# Designing a minibinder against a metal-sulfur cluster assembly factor

The target is a metal-sulfur cluster assembly factor from Bacteroidota.

Target sequence: MEIAFNDPRYSDKAIVLTALHNVMDPELFVNIIDLGLVFNIEFKGERTIVITMTFSTRACPLSDSIKMGVRNVLSMAFPEYEVDIIVVWEPEWNFTMLTPEGRKLLGLDR

Starting binder, 65 residues: NFEYLTLEEMRGMSREEARRYFRRYARRRARYYAENNGLTPDEARRLMRNMFERFQRFYLRAAAQ

Predicted complex (target, then binder):
């Protein structure tokens, strides 16, 4: 996911993106940014961050763990903000969504 | 059709039991991802090894409390 340089919230979105690198998928043990799970970061209203994302699997315990991680890291970076997580299943997650670092971490860089 | 690794499953395992469990788990999960993503056999083997090594690292951290 990339943030446009002319985005009026570029600095804030960059902080969110950096914080989300600390959220790990509990099965693949790769952060959710390098897995390509985060599709959009949006600031809405006065105090709401909206994260549009998917999951590597539909298994509830794994997705709940990731959502908790997202809320935790963003509550630390933006303590006065509410975090809204929009879960989407389209496009379906697949390995083409990995960053180069994500591919390397999974042993798929060739 | 996959098996989740839970805290209850880790409870009471020796390090060797945990290593065997993680290897079996990583093999099943790597097969799942290989089938769903059209991975080559070489890619699937590397994914399996990587997942096993990373599972083992994180299990040891969780068990150290």
């Amino acid at each position: 996911m990339e943030i446009a340089f002319n985005d009026p919230r570029y600095s804030d979105k960059a902080i969110v993106l950096t914080a989300l690198h600390n959220v790990m998928d509990p099965e693949l043990f790769v952060n959710i940014i390098d897995l390509g799970l985060v599709f959009n970061i949006e600031f809405k209203g006065e105090r709401t961050i909206v994260i549009t994302m998917t999951f590597s699997t539909r298994a509830c315990p794994l997705s709940d763990s990731i959502k908790m991680g997202v809320r935790n890291v963003l509550s630390m970076a933006f303590p006065e903000y509410e975090v809204d997580i929009i879960v989407v299943w389209e496009p379906e997650w697949n390995f083409t969504m990995l960053t180069p670092e994500g591919r390397k971490l999974l042993g798929l860089d060739r | 059709n996959f098996e989740y690794l839970t805290l209850e499953e880790m409870r009471g395992m020796s390090r060797e039991e945990a290593r065997r469990y993680f290897r079996r788990y990583a093999r099943r999960r790597a097969r799942y991802y290989a089938e769903n993503n059209g991975l080559t056999p070489d890619e699937a083997r590397r994914l399996m090894r990587n997942m096993f090594e990373r599972f083992q690292r994180f299990y040891l951290r969780a068990a150290a409390q």

The site spans the target's P26–F29 loop, a patch around P61, and a stretch from W93 to R110. The binder faces it with two helices and nearby loops. All structures and outcomes here are model predictions, untested by experiment. Each mutant is compared with the working design, the best sequence up to that point.

## The binder's ends and helix 2

What does A62L, near the end of the binder's helix 2, do?

Result: It is predicted to be tolerated, with essentially no change. Neither alanine nor leucine keeps in touch with the target here. The working design stays as it is.

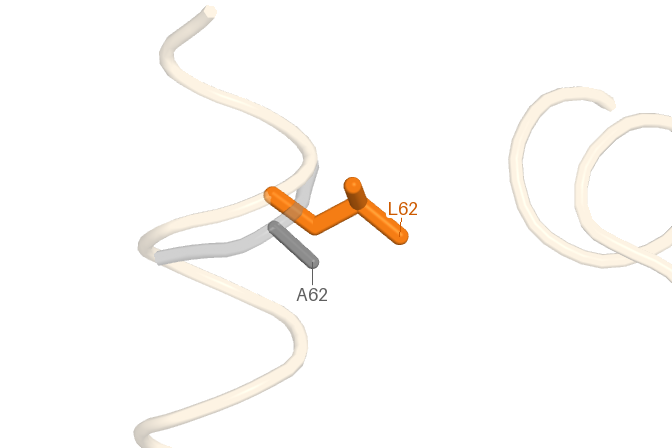
A62L, with no target residue near enough to draw; close-ups show old side chains in gray, new ones in orange and target residues in blue. Here and below, any dashes link polar atoms that lie close in one sampled model; some don't hold up in repeat predictions, and the text doesn't count them.

What about L7S, in the binder's opening loop?

Result: Predicted affinity is higher, and L7S joins the working design. Neither side chain has a lasting target contact, but binder Y4 now reaches target P61, and binder Y59 meets target F29. The small, polar serine may act indirectly, by letting the loop settle differently.

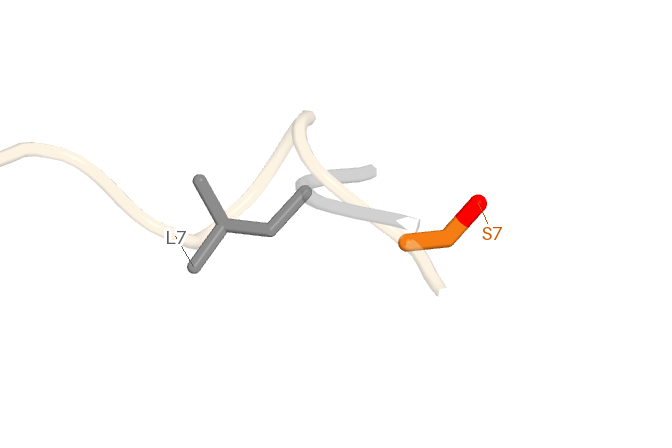
L7S, with no target residue close enough to show.

How does L47I+F55L fare in helix 2?

Result: This mutant is predicted to bind worse. Binder I47 keeps leucine's contacts with target F95 and L106 and adds L108. Binder L55 still meets target F29 but loses E27. The missing aromatic ring may matter, though the two mutations cannot be separated.

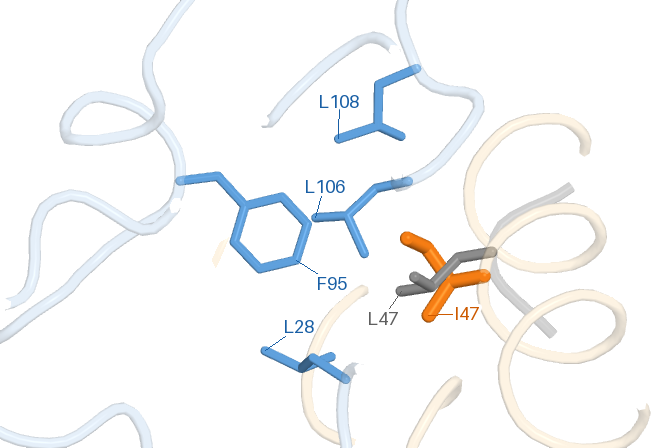
L47I among target L28, F95, L106 and L108.

What happens with Y4M, in the opening loop?

Result: It is predicted to diminish binding. The tyrosine rests against target P61 and L62, whereas methionine only grazes P26 and L62. A flat ring probably suits the proline better than a flexible chain does. A new salt bridge from binder E43 to target R103 does not compensate.

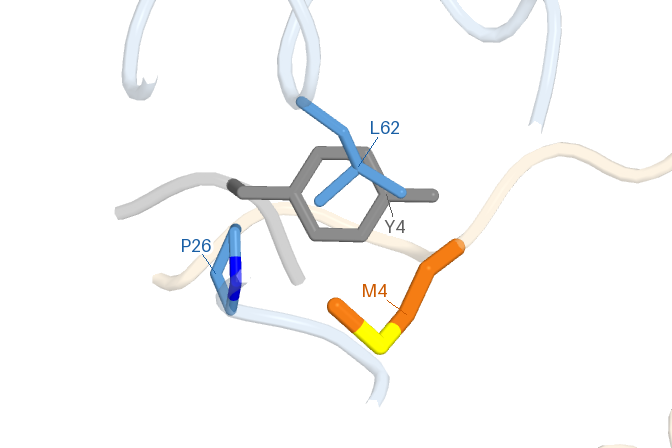
Y4M near target P26 and L62, with the old binder overlaid on the new pose.

And F2K+M51F, spanning that loop and helix 2?

Result: Predicted affinity is far lower, and the binder cannot be placed reliably. Binder F2 had no persistent target contact, while M51 lay against target L28. A rigid ring may crowd that spot, but the added lysine could also be responsible.

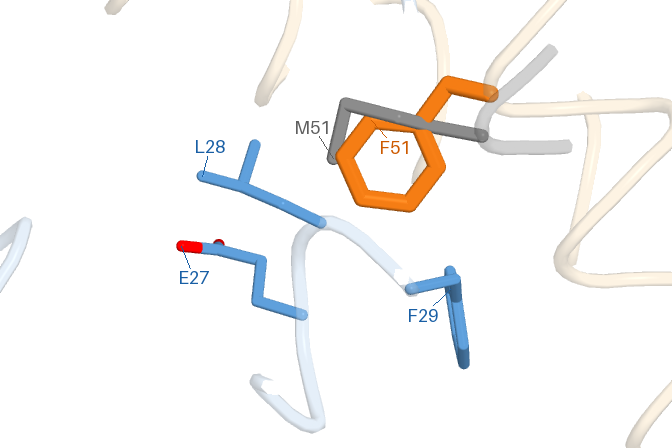
M51F beside target E27, L28 and F29.

## Around target F95 and F29

What does N37Y+F55L+A62L, across both helices, do?

Result: It is predicted to be severely damaging, leaving no dependable model of the complex. In the working design, binder N37 hydrogen-bonds to the backbone of target F95, and binder F55 covers target E27 and F29. Either change could contribute.

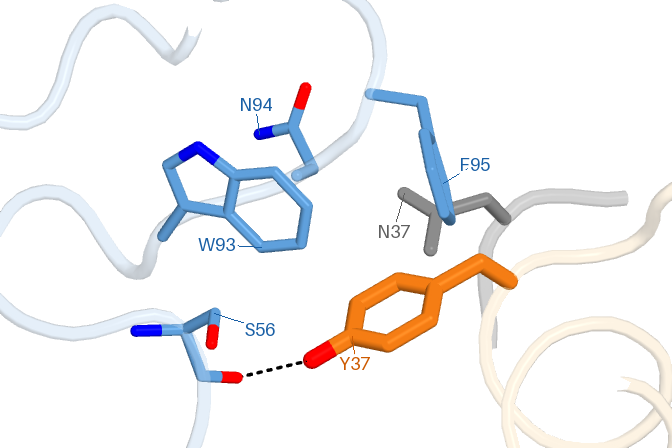
N37Y with target S56, W93, N94 and F95.

How does N37Y, in helix 1, behave alone?

Result: It is predicted to bind far worse. Tyrosine touches target N94 and F95 but loses the backbone hydrogen bond, and binder L47 loses contact with target F95. Asparagine's short amide apparently fits where a bulky ring does not. This mutation could by itself account for the previous outcome.

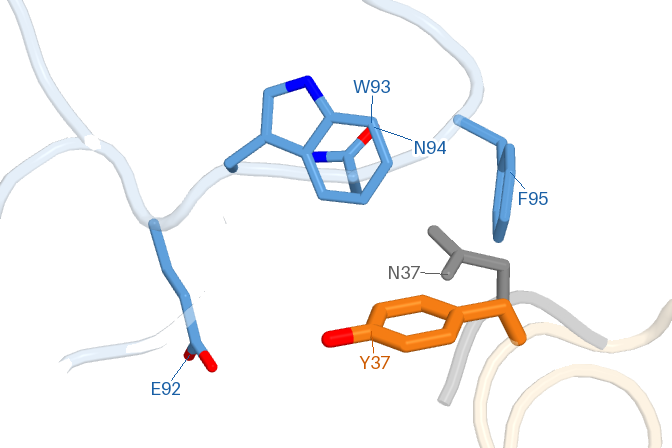
N37Y next to target E92, W93, N94 and F95.

What about F58W, in helix 2?

Result: Predicted affinity is lower. Tryptophan still lies against target F29, but binder Y59 loses that residue and binder Y4 loses target L62, although binder R46 gains contact with target G107. The larger ring seems to displace its neighbors.

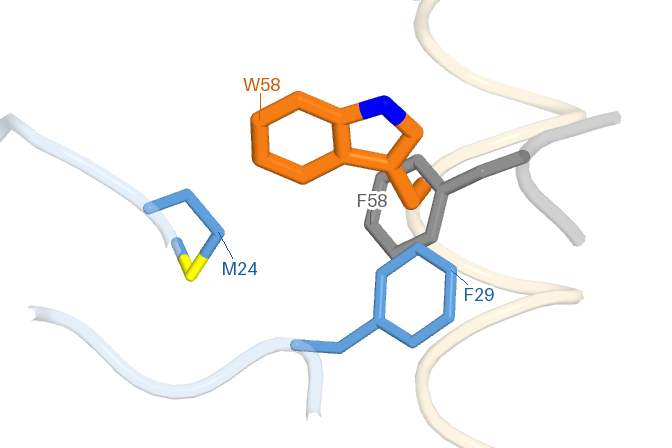
F58W with target M24 and F29.

What follows from L39V+Y59V, in the connecting loop and helix 2?

Result: The pair is predicted to diminish binding sharply, and the binder's placement becomes uncertain. Binder L39 contacted target F95, while Y59 touched target F29 and hydrogen-bonded to the backbone of P26. Valine is shorter than both and has no hydroxyl, so either loss may matter.

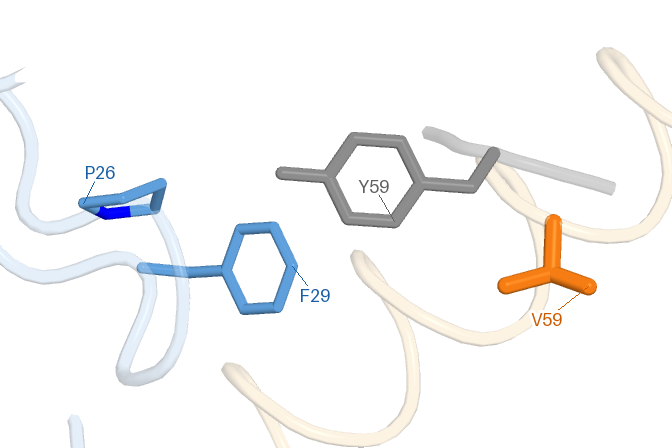
Y59V near target P26 and F29, with the mutant overlaid on the earlier design's pose.

How does N37Y+R46H+A62L compare?

Result: Predicted affinity is far lower, with no trustworthy arrangement of the two chains. Binder R46 had hydrogen-bonded to the backbone of target G107, which histidine may not reach. N37Y is harmful enough alone that this says little about histidine.

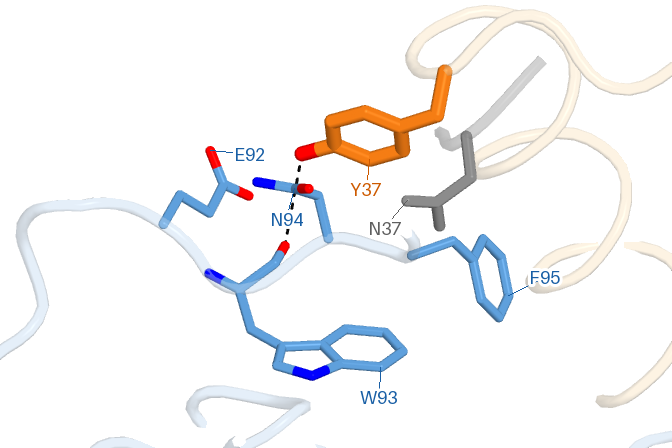
N37Y beside target E92, W93, N94 and F95.

## Target E27, L106 and their surroundings

What does Y25K+R46L+L47W do across the two helices?

Result: This mutant is predicted to bind much worse, and it finds no convincing position. It removes the groups that hydrogen-bond to target E27 and G107, from binder Y25 and R46 respectively. It also puts a large ring where binder L47 met target F95 and L106. No single cause can be assigned.

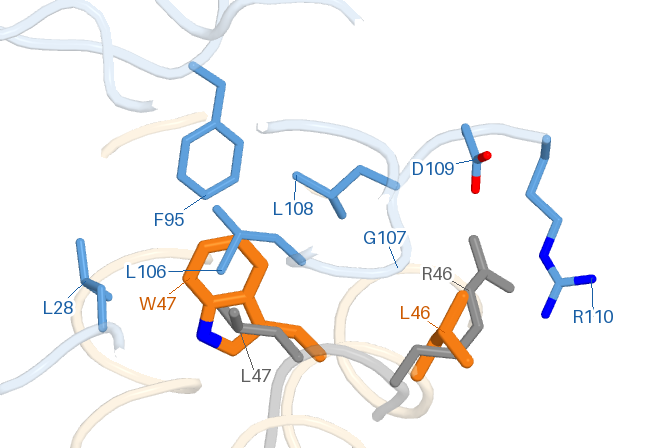
L47W and R46L amid target L28, F95 and L106–R110.

What about Y25D, in helix 1?

Result: It is predicted to be highly damaging, and the complex cannot be modelled reliably. Tyrosine both leans on target E27 and hydrogen-bonds to it. Aspartate is shorter and probably repels that glutamate. The lysine-containing mutant also fared badly, which suggests that tyrosine's shape and hydroxyl count for more than charge alone.

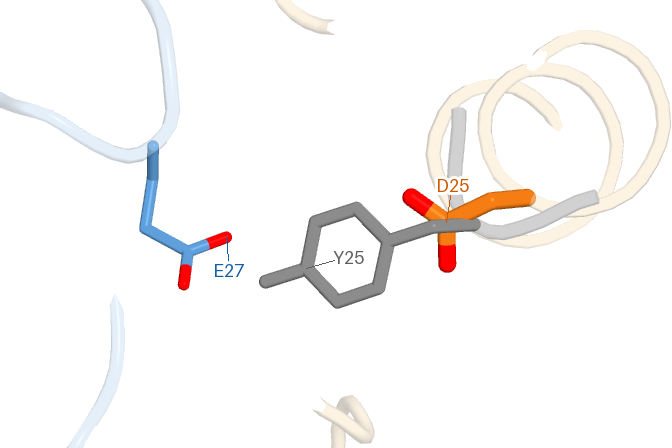
Y25D facing target E27.

How does N50L+R61N, in helix 2, turn out?

Result: It is predicted to boost binding, and both mutations enter the working design. Binder position 50 touches target L106 before and after, and leucine is plausibly a better nonpolar partner than asparagine. Position 61 has no lasting contact either way, though it may contribute indirectly. The gain comes despite binder R54 losing its hydrogen bond to the backbone of target F29.

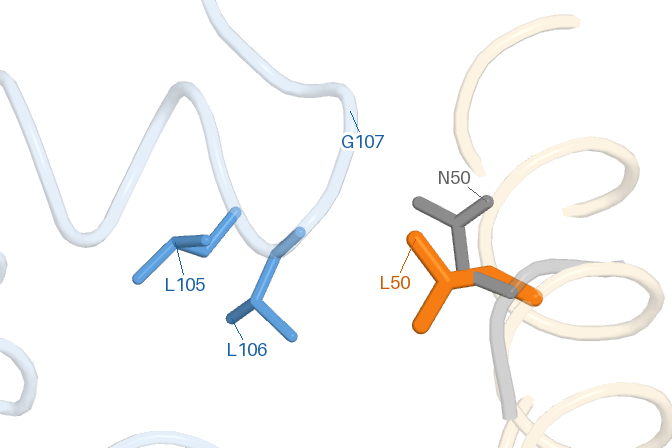
N50L by target L105, L106 and G107.

What does N37Y+A62L do in this background?

Result: Predicted affinity is far lower. Binder Y37 touches target W93, N94 and F95 and hydrogen-bonds to the backbone of S56, while binder L62 stays clear. However, the bond to the F95 backbone is gone, and binder L47 loses target L106. New contacts apparently do not replace asparagine's fit.

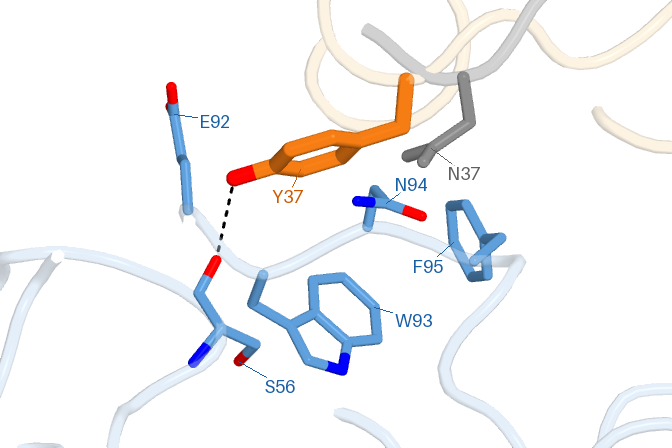
N37Y among target S56 and E92–F95.

## The binder's charged positions

What about E3Q+E43S, in the opening loop and helix 2?

Result: The pair is predicted to be tolerated, with no clear change, and is not carried forward. Binder position 3 holds no contact in either form. Serine gives up the contact of binder E43 with target L108, and binder R46 loses its bond to target G107, suggesting that these edge contacts are dispensable here.

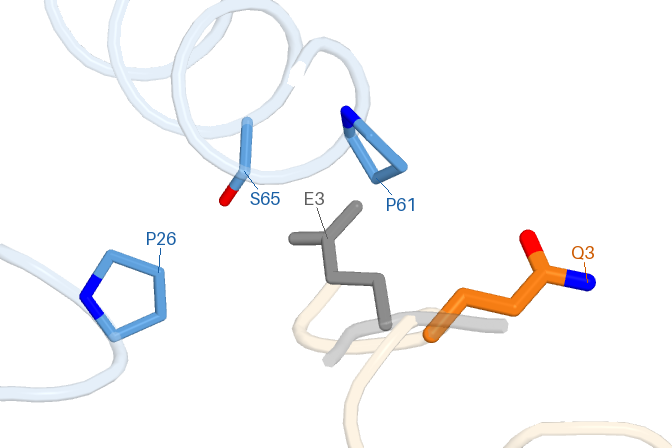
E3Q near target P26, P61 and S65.

How does R29K+E43T+R54K fare across both helices?

Result: It is predicted to bind worse. Binder K29 preserves the salt bridge to target E27, and T43 only brushes target L108. Binder K54 still meets target F29 but lacks arginine's hydrogen bonds to the L28 and L105 backbones. Binder Y33 gains target S56, yet binder L47 and M51 lose their hydrophobic contacts. That loosening may explain the drop, though its source is unclear.

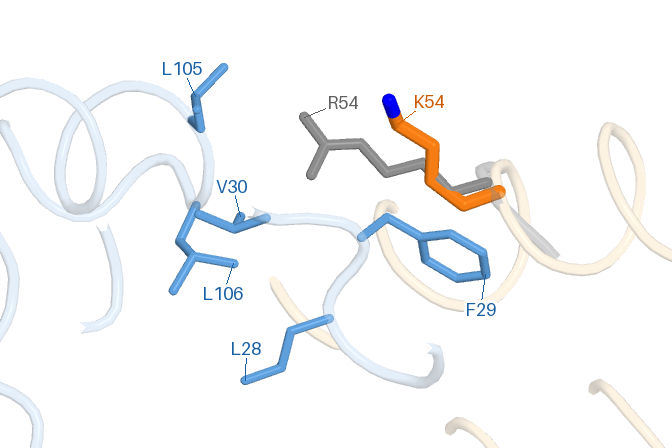
R54K with target L28, F29, V30, L105 and L106.

And E3Q+R29N+Y33F, in the opening loop and helix 1?

Result: Predicted affinity is much lower, with no credible bound arrangement. Asparagine lacks the charge that paired binder R29 with target E27. Phenylalanine lacks the hydroxyl that bonded binder Y33 to the same glutamate, though it retains the ring that met target L28, W93 and F95. Since E3Q appeared in a tolerated mutant, the losses at target E27 are the likelier cause.

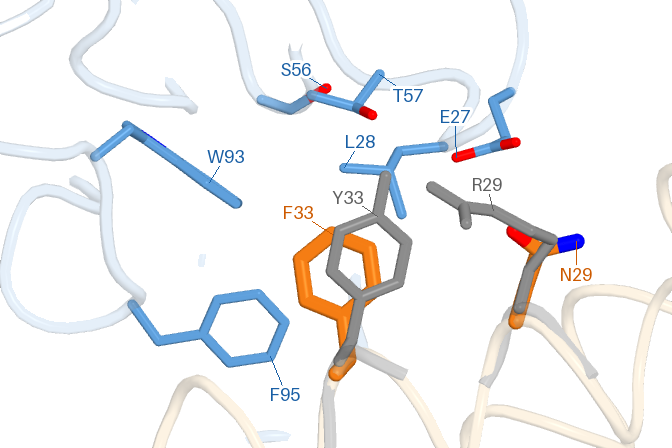
Y33F and R29N around target E27, L28, W93 and F95, with the mutant overlaid on the earlier design's pose.

What does E53K+R54G+A62L, in helix 2, do?

Result: It is predicted to be advantageous, and all three mutations are kept. Binder positions 53 and 62 stay off the target, while G54 gives up arginine's hydrogen bonds and scarcely reaches target F29. Elsewhere, the backbone of binder N1 bonds to target S65, and binder E43 bonds to the backbone of target D109 despite their like charges. Binder N37 loses target N94. The binder may be settling differently, but the contacts do not clearly explain the gain or single out a mutation.

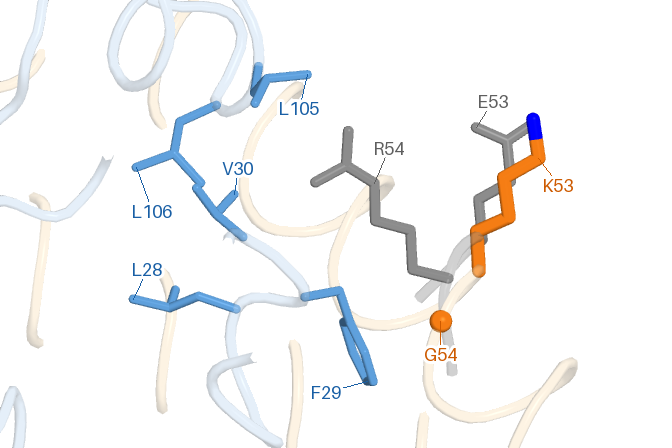
R54G and E53K near target L28, F29, V30, L105 and L106.

## The complete interface

The best design is L7S+N50L+E53K+R54G+R61N+A62L. It is predicted to bind far better than the starting binder, with a confidently modelled interface.

Final sequence: NFEYLTSEEMRGMSREEARRYFRRYARRRARYYAENNGLTPDEARRLMRLMFKGFQRFYLNLAAQ

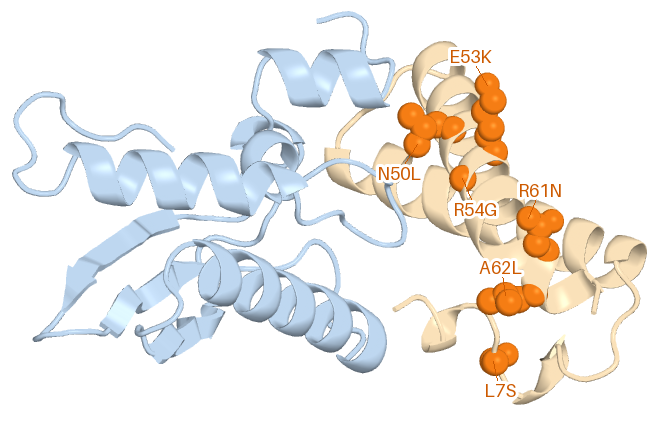
The final complex, with the target in pale blue, the binder in pale orange and side chains that differ from the start as orange spheres.

The predictions favor surrounding target E27 with hydrogen-bonding tyrosines at binder positions 25 and 33 and a positive charge at 29. Target F95 is best met by the compact amide of binder N37 at its backbone, with binder Y33, L39 and L47 alongside. Target F29 takes the rings of binder F55, F58 and Y59, and target L28 takes binder M51. Binder Y4 suits target P61, and binder L50 appears to suit target L106. Several of these preferences rest only on combined mutations.

The predictions disfavor tyrosine at binder position 37, tryptophan at 58, methionine at 4 and an acid at 25. They leave more freedom at binder positions 3, 43, 54 and 62, and favor serine over leucine at 7, away from direct contact. Overall, they favor keeping the partners of target E27, F29 and F95 intact while varying the positions around them.